# Minibinder design review: elongation factor 1-beta

The target is elongation factor 1-beta from Methanococcus aeolicus.

Target sequence: MGIVMVKLKVMPVSPEVNKDELSAKIKETVESMDIICRNIEVEPLAFGLYAVFPLIEMEEKEGGTEPVEEALANLDDVESVESVEVSLV

Starting binder: NEELEEFIRIFREKIERAIQGFRKFLRMRRNGEDARREYRKFRRKLAFLRSMLRRIVEFLRRLQ

Computed backbone of the complex, before any changes:
């Protein structure tokens, strides 16, 4: 079993969602699952749209990133979650 | 206009994902499966698309 670094892309349900509050909730949710959140970057996209990119470190597991993606997708302010990079350490 | 091109790319991607989600919802309902979660996900995708449309409409007004 190895360690993987996963970069996720989280889109809010609306540009009006406070990005700092969303970032804090993402960190809290990830850490509650015993996953290390290395950092969180917020990237403006276009016309007030933004995405949040948590970089997480987790053990390589059966099911991969699906549990953490689902937990984040269930947050009220989240429209979508996807993994955009996965790297073995 | 790089900003507009980026918006169009995102909008097209989100439309396609919304269509895929709706098709999944319909398939689950046809199969007698519990599709409430898939419906909720679809509603969230629609809300996001409406938000994007409001943004681009405002931008177009500013061009006039």
């Amino acid at each position: 079993m190895g360690i993987v670094m996963v970069k996720l892309k989280v889109m809010p349900v609306s540009p009006e969602v406070n990005k700092d509050e969303l970032s804090a909730k993402i960190k809290e949710t990830v850490e509650s699952m015993d996953i290390i959140c290395r950092n969180i970057e917020v990237e403006p996209l276009a016309f007030g749209l933004y995405a949040v990119f948590p970089l997480i470190e987790m053990e390589e597991k059966e099911g991969g990133t699906e549990p953490v993606e689902e937990a984040l997708a269930n947050l009220d302010d989240v429209e979508s979650v996807e993994s955009v990079e996965v790297s073995l350490v | 206009n790089e900003e507009l091109e980026e918006f169009i790319r995102i909008f097209r991607e989100k439309i396609e994902r919304a269509i895929q989600g709706f098709r999944k919802f319909l398939r689950m309902r046809r199969n007698g499966e519990d599709a409430r979660r898939e419906y909720r996900k679809f509603r969230r995708k629609l809300a996001f698309l409406r938000s994007m449309l409001r943004r681009i409409v405002e931008f177009l007004r500013r061009l006039q």

All structures and binding effects here are computed, not measured.

## The middle of binder helix 2

Trial 1 makes S51→F in the starting binder, the initial reference, which has no reliable pose to show what S51 touches. As modeled, the mutation appears to impair binding. The variant cannot be placed reliably either, so contacts offer no explanation, and S51 stays.

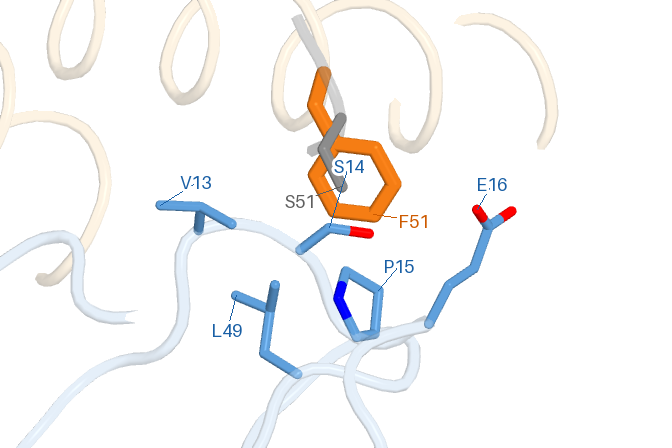
S51→F is shown with the old side chain gray, the new one orange, and target V13, S14, P15, E16 and L49 blue. Here and below, any dashes link polar atoms that lie close in one sampled model; only those that persist from model to model count as bonds in the text.

Trial 2 combines E3→M + R44→I, one on each helix, at positions whose partners are still unknown. With both introduced, the binder is predicted to be neither tighter nor weaker. Its pose remains uncertain, and neither mutation is kept.

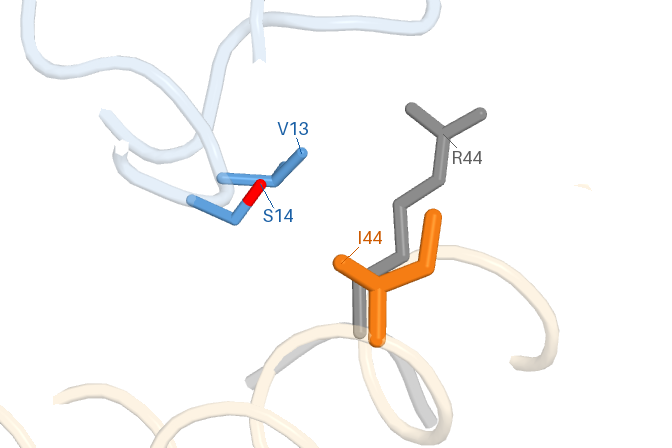
R44→I is shown near target V13 and S14, with the old binder laid onto the new pose.

Trial 3 makes A47→T, again with no trustworthy contacts for the old residue. The variant's predicted binding outperforms the reference. A defined pose emerges, with T47 just grazing target V13. So light a contact hardly explains the gain, but this becomes the reference.

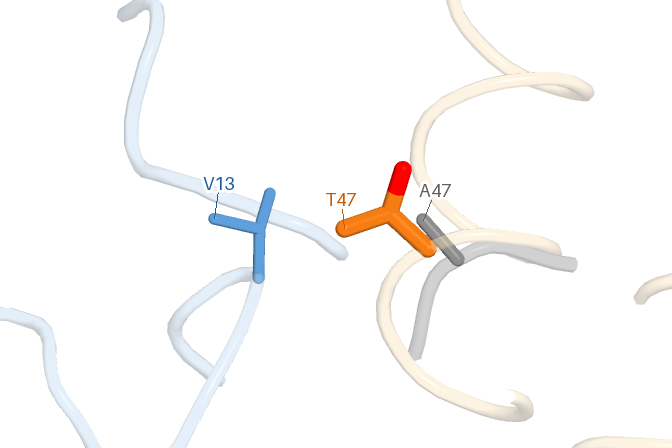
A47→T is shown beside target V13.

## Helix 1 and the basic residues of helix 2

Trial 4 makes E6→Y + K41→N. Binder E6 rests against target A46, and K41 forms a salt bridge with target E70. The modeled complex suggests that the pair loosens binding. Y6 lies against target L45, N41 has no stable partner, and binder I10 and I56 lose target L45 and F47, respectively. Either the missing charge pair or the disturbed nonpolar packing could be responsible. Both mutations are dropped.

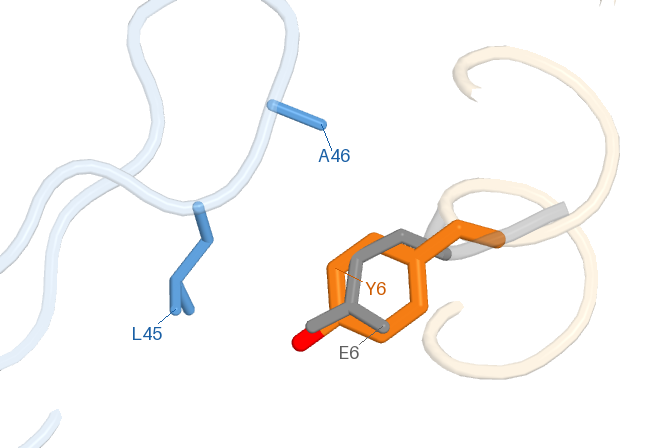
E6→Y is shown with target L45 and A46.

Trial 5 makes R44→K + T47→N. R44 touches target V13, pairs with target D76 and hydrogen-bonds to the target backbone at A73, N74 and L75, while T47 grazes V13. Predicted affinity goes up, and both mutations join the reference. K44 bonds to the target backbone at A73, L75 and V78 and sits against target V13, D76, V78 and E79. N47 still only brushes V13. Binder R40 takes over the D76 salt bridge and bonds to the N74 backbone, while K41 loses target E70. Lysine's compact ammonium group may suit this cluster of backbone carbonyls, although its effect is not isolated.

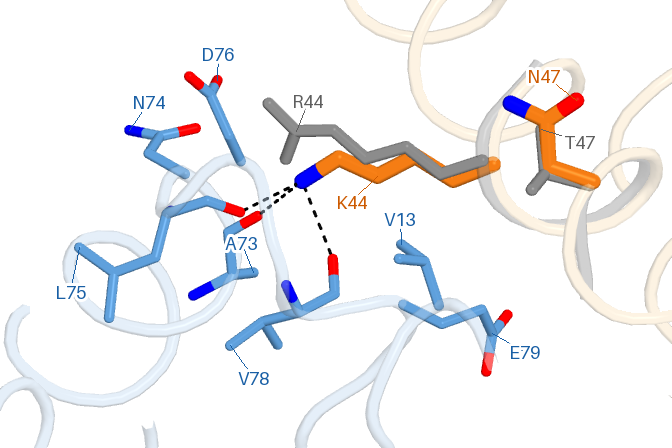
R44→K + T47→N is shown with target V13, A73, N74, L75, D76, V78 and E79.

Trial 6 makes K41→H + F59→Y. K41 now has no steady partner, and F59 lies against target F47. Computed affinity after the change is reduced. H41 meets target A73 and Y59 keeps the F47 contact, but binder R40 loses target N74 and D76, and binder E13 approaches the like-charged target E82. Poorer electrostatics may contribute, and the pair is discarded.

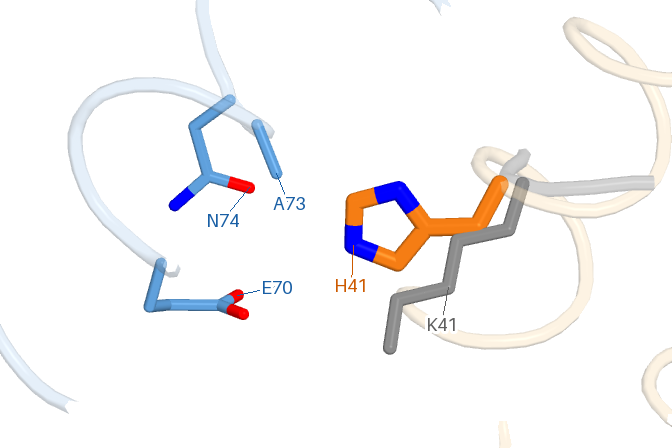
K41→H is shown with target E70, A73 and N74.

Trial 7 makes K14→R on helix 1, where the lysine forms a salt bridge with target E79 and a hydrogen bond with target S80. In the model, this appears to impair binding. R14 preserves both interactions but comes close to target K9, and binder R40 again loses its partners. The longer side chain may bring its positive charge too near another, and K14 is retained.

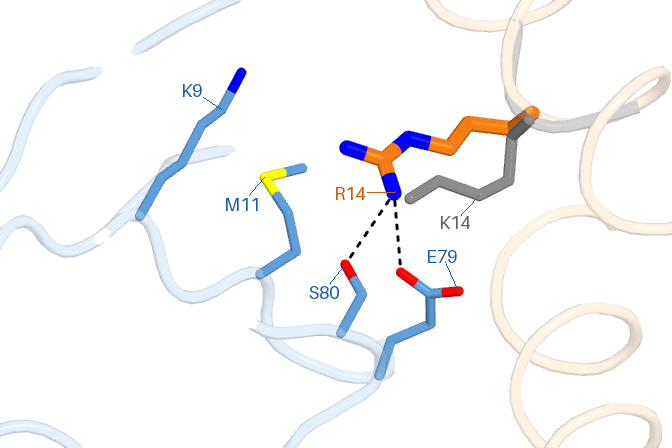
K14→R is shown with target K9, M11, E79 and S80.

Trial 8 makes R55→H. The arginine lies along target P15 and F47, bonds to the F47 backbone and forms a salt bridge with target E16. Once histidine is introduced, the design is predicted to be a weaker binder. H55 retains only P15, probably because a shorter, largely neutral side chain cannot bridge these target loops. R55 stays.

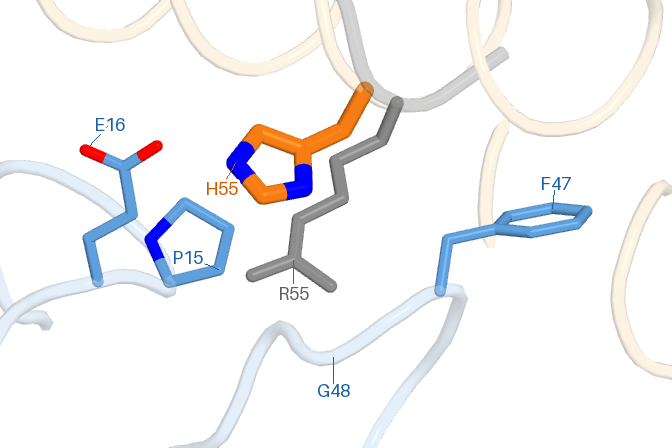
R55→H is shown with target P15, E16, F47 and G48.

## Around target V13, A46 and E79

Trial 9 makes N47→Q, where the asparagine only skims target V13. The variant is expected to outperform the reference in binding, and replaces it. Q47 settles against V13, and binder R40 engages target N74 more closely. The extra methylene plausibly supplies the reach needed to cover the valine.

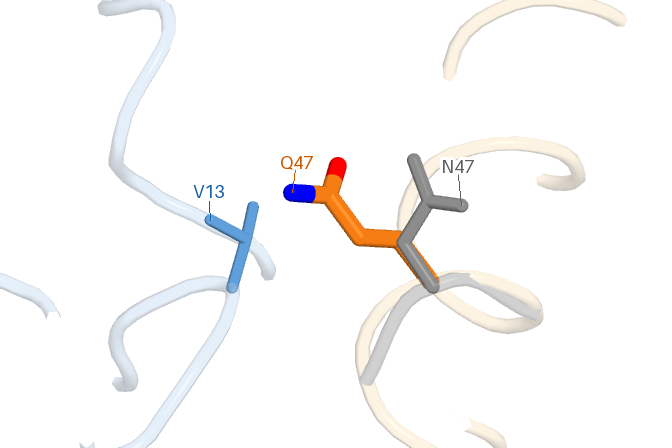
N47→Q is shown beside target V13.

Trial 10 makes E6→Y alone, replacing the glutamate that rests on target A46. The modeled complex suggests much looser binding. Y6 makes only glancing contact with target K9, L45 and A46. Binder F7 gains target A46 and L49, but I10 loses target L45 and L49, and R17 loses its salt bridge with target E82. The bulky ring probably shifts helix 1, which would also fit the I10 contact lost in trial 4. E6 stays.

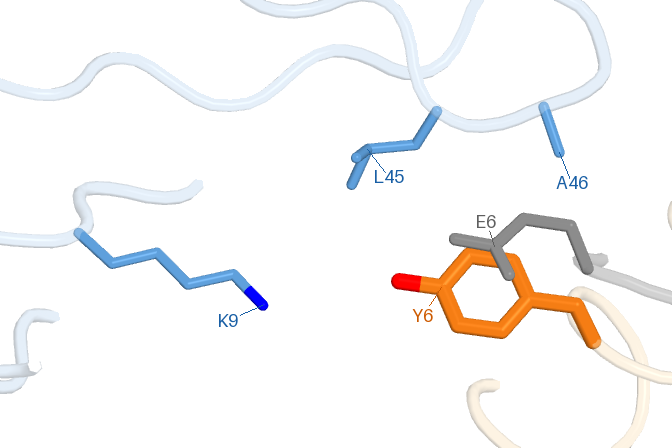
E6→Y is shown with target K9, L45 and A46.

Trial 11 makes K14→H + R37→Y. K14 holds target E79 and S80, while R37 pairs with target E70. Predicted affinity goes down. H14 hydrogen-bonds to target E79 and Y37 to target N74, so salt bridges give way to neutral partners. Losing positive charge beside these acids is the likely cost, though each mutation's share is unknown. Neither is kept.

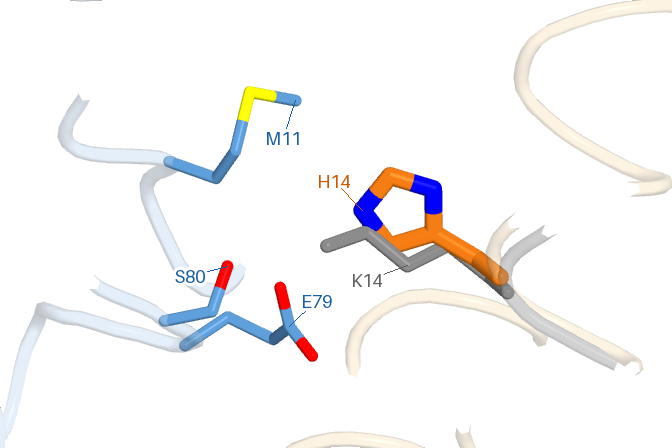
K14→H is shown with target M11, E79 and S80.

Trial 12 makes K14→F + K44→L, replacing the lysine at target E79 and S80 and the one bonded to the target backbone at A73, L75 and V78. Modeled affinity is greatly reduced. The binder no longer has a dependable pose. Neither nonpolar side chain can supply the lysines' charge or hydrogen bonds, suggesting that at least one lysine anchors the complex. The reference keeps both.

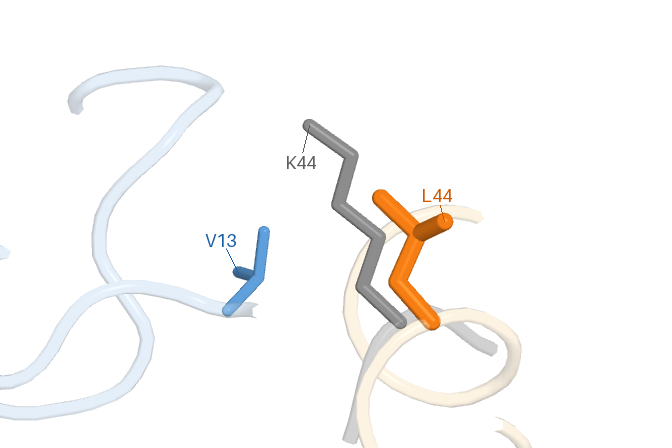
K44→L is shown near target V13, with the old binder laid onto the new pose.

## The target's V13 and F47 loops

Trial 13 makes F48→L + F59→Y. F48 contacts target M11, V13, L49 and E79 and shares a backbone hydrogen bond with V13, while F59 meets target F47. As modeled, the pair appears to enhance binding, and it is carried forward. L48 keeps V13, E79 and the backbone bond, Y59 stays against F47, and binder K14 now reaches M11. The smaller leucine may let the helices seat better. Y59 also appeared in the unfavorable trial 6, but neither mutation is tested alone, so the credit remains shared.

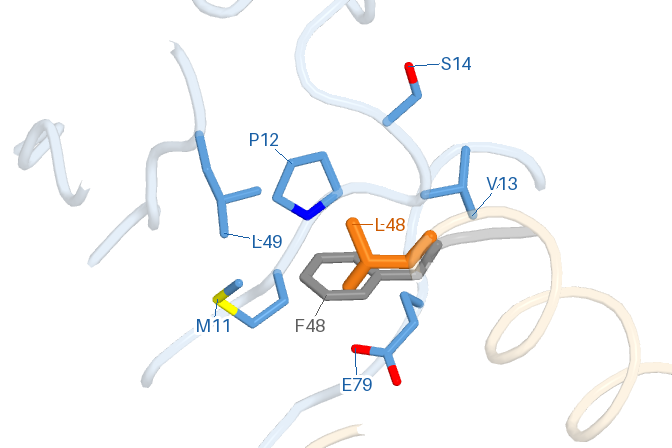
F48→L is shown with target M11, P12, V13, S14, L49 and E79.

Trial 14 makes S51→H, where the serine touches target S14. With histidine in place, predicted binding is neither tighter nor weaker. H51 hydrogen-bonds to S14 and reaches target P15, while binder R40 loses target N74 and D76. Gains and losses may cancel, and S51 remains.

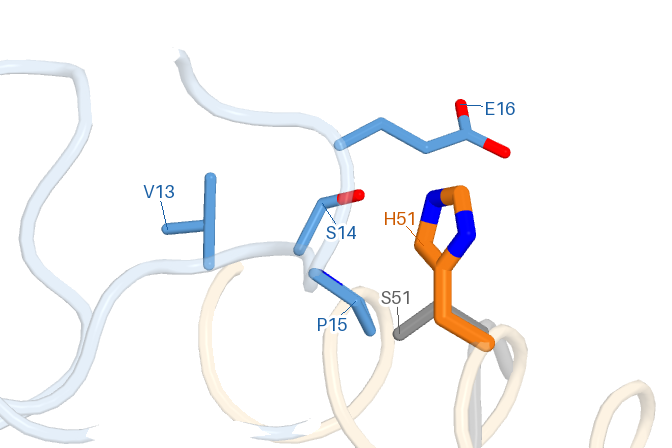
S51→H is shown with target V13, S14, P15 and E16.

Trial 15 makes Q47→H at the glutamine covering target V13. The variant's computed binding parallels the reference. H47 covers V13 too, suggesting that reach matters more here than the particular polar group. Q47 is retained.

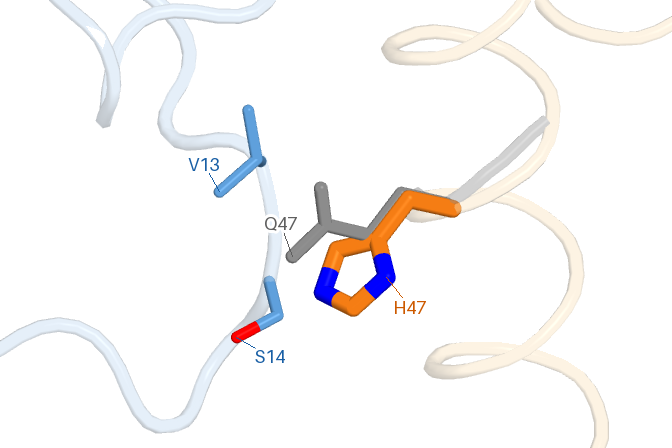
Q47→H is shown with target V13 and S14.

## Helix 2 along the target's acidic stretch

Trial 16 makes K45→H, where the lysine lies against target E79 in a salt bridge. The modeled complex suggests essentially no change in binding. H45 stays against E79 with a hydrogen bond, perhaps sufficient because binder K14 still pairs with that acid. K45 stays.

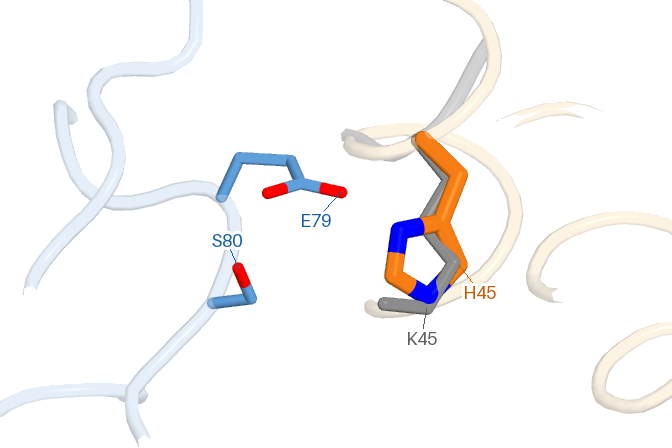
K45→H is shown with target E79 and S80.

Trial 17 makes R40→Y. The arginine bonds to the backbone of target N74 and pairs with target D76. Predicted affinity stays about the same. Y40 hydrogen-bonds to D76, and binder R54 gains a salt bridge with target E16. The charge at position 40 thus seems replaceable, but the mutation is not adopted.

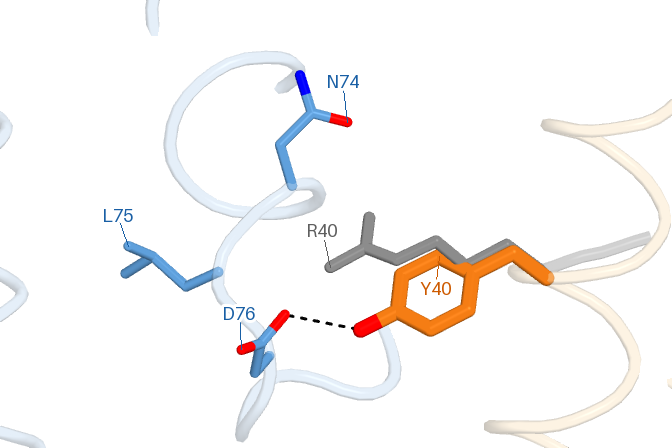
R40→Y is shown with target N74, L75 and D76.

Trial 18 makes R36→S at an arginine with no lasting target contact. Expected affinity afterward is essentially unchanged. S36 has no partner either, consistent with a position outside the interface, and the reference stands.

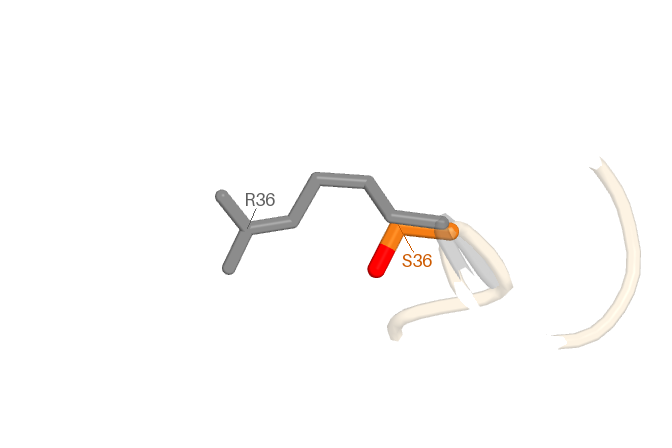
R36→S is shown with no target residue close enough to draw.

## The whole interface

The best design comes from trial 13 and carries R44→K + A47→Q + F48→L + F59→Y. It has a confidently modeled interface and is predicted to bind far better than the start.

Final binder: NEELEEFIRIFREKIERAIQGFRKFLRMRRNGEDARREYRKFRKKLQLLRSMLRRIVEYLRRLQ

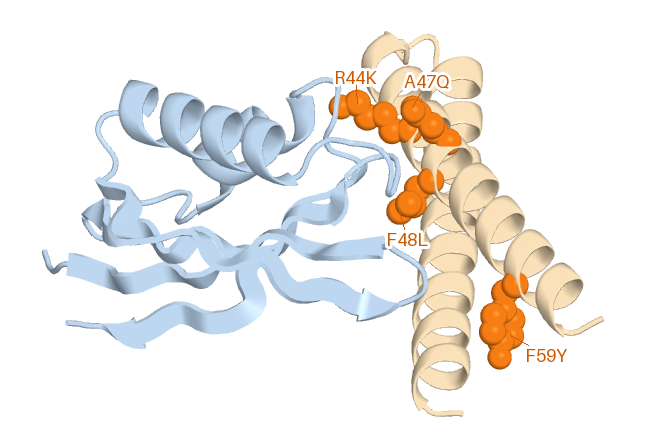
The final complex is shown with the target pale blue, the binder pale orange, and side chains that differ from the start as orange spheres.

The predictions favor well-placed positive side chains on the binder: lysine at 14 for target E79 and S80, lysine at 44 for the target backbone between A73 and V78, and arginine at 55 for target E16 and the F47 backbone. Against target V13, they favor glutamine or histidine at 47 and leucine at 48, the latter supported only together with tyrosine at 59. In the modeled complex, binder L4, F7, I10, M52, I56 and Y59 provide nonpolar cover for target L45, A46, F47 and L49.

Binder positions 36, 40 and 45 tolerate the replacements tried, and 51 accepts histidine, although phenylalanine fares worse in the poorly defined starting complex. The predictions argue against tyrosine at 6, histidine at 55, arginine at 14, and removing the charge at 14 together with that at 37 or 44.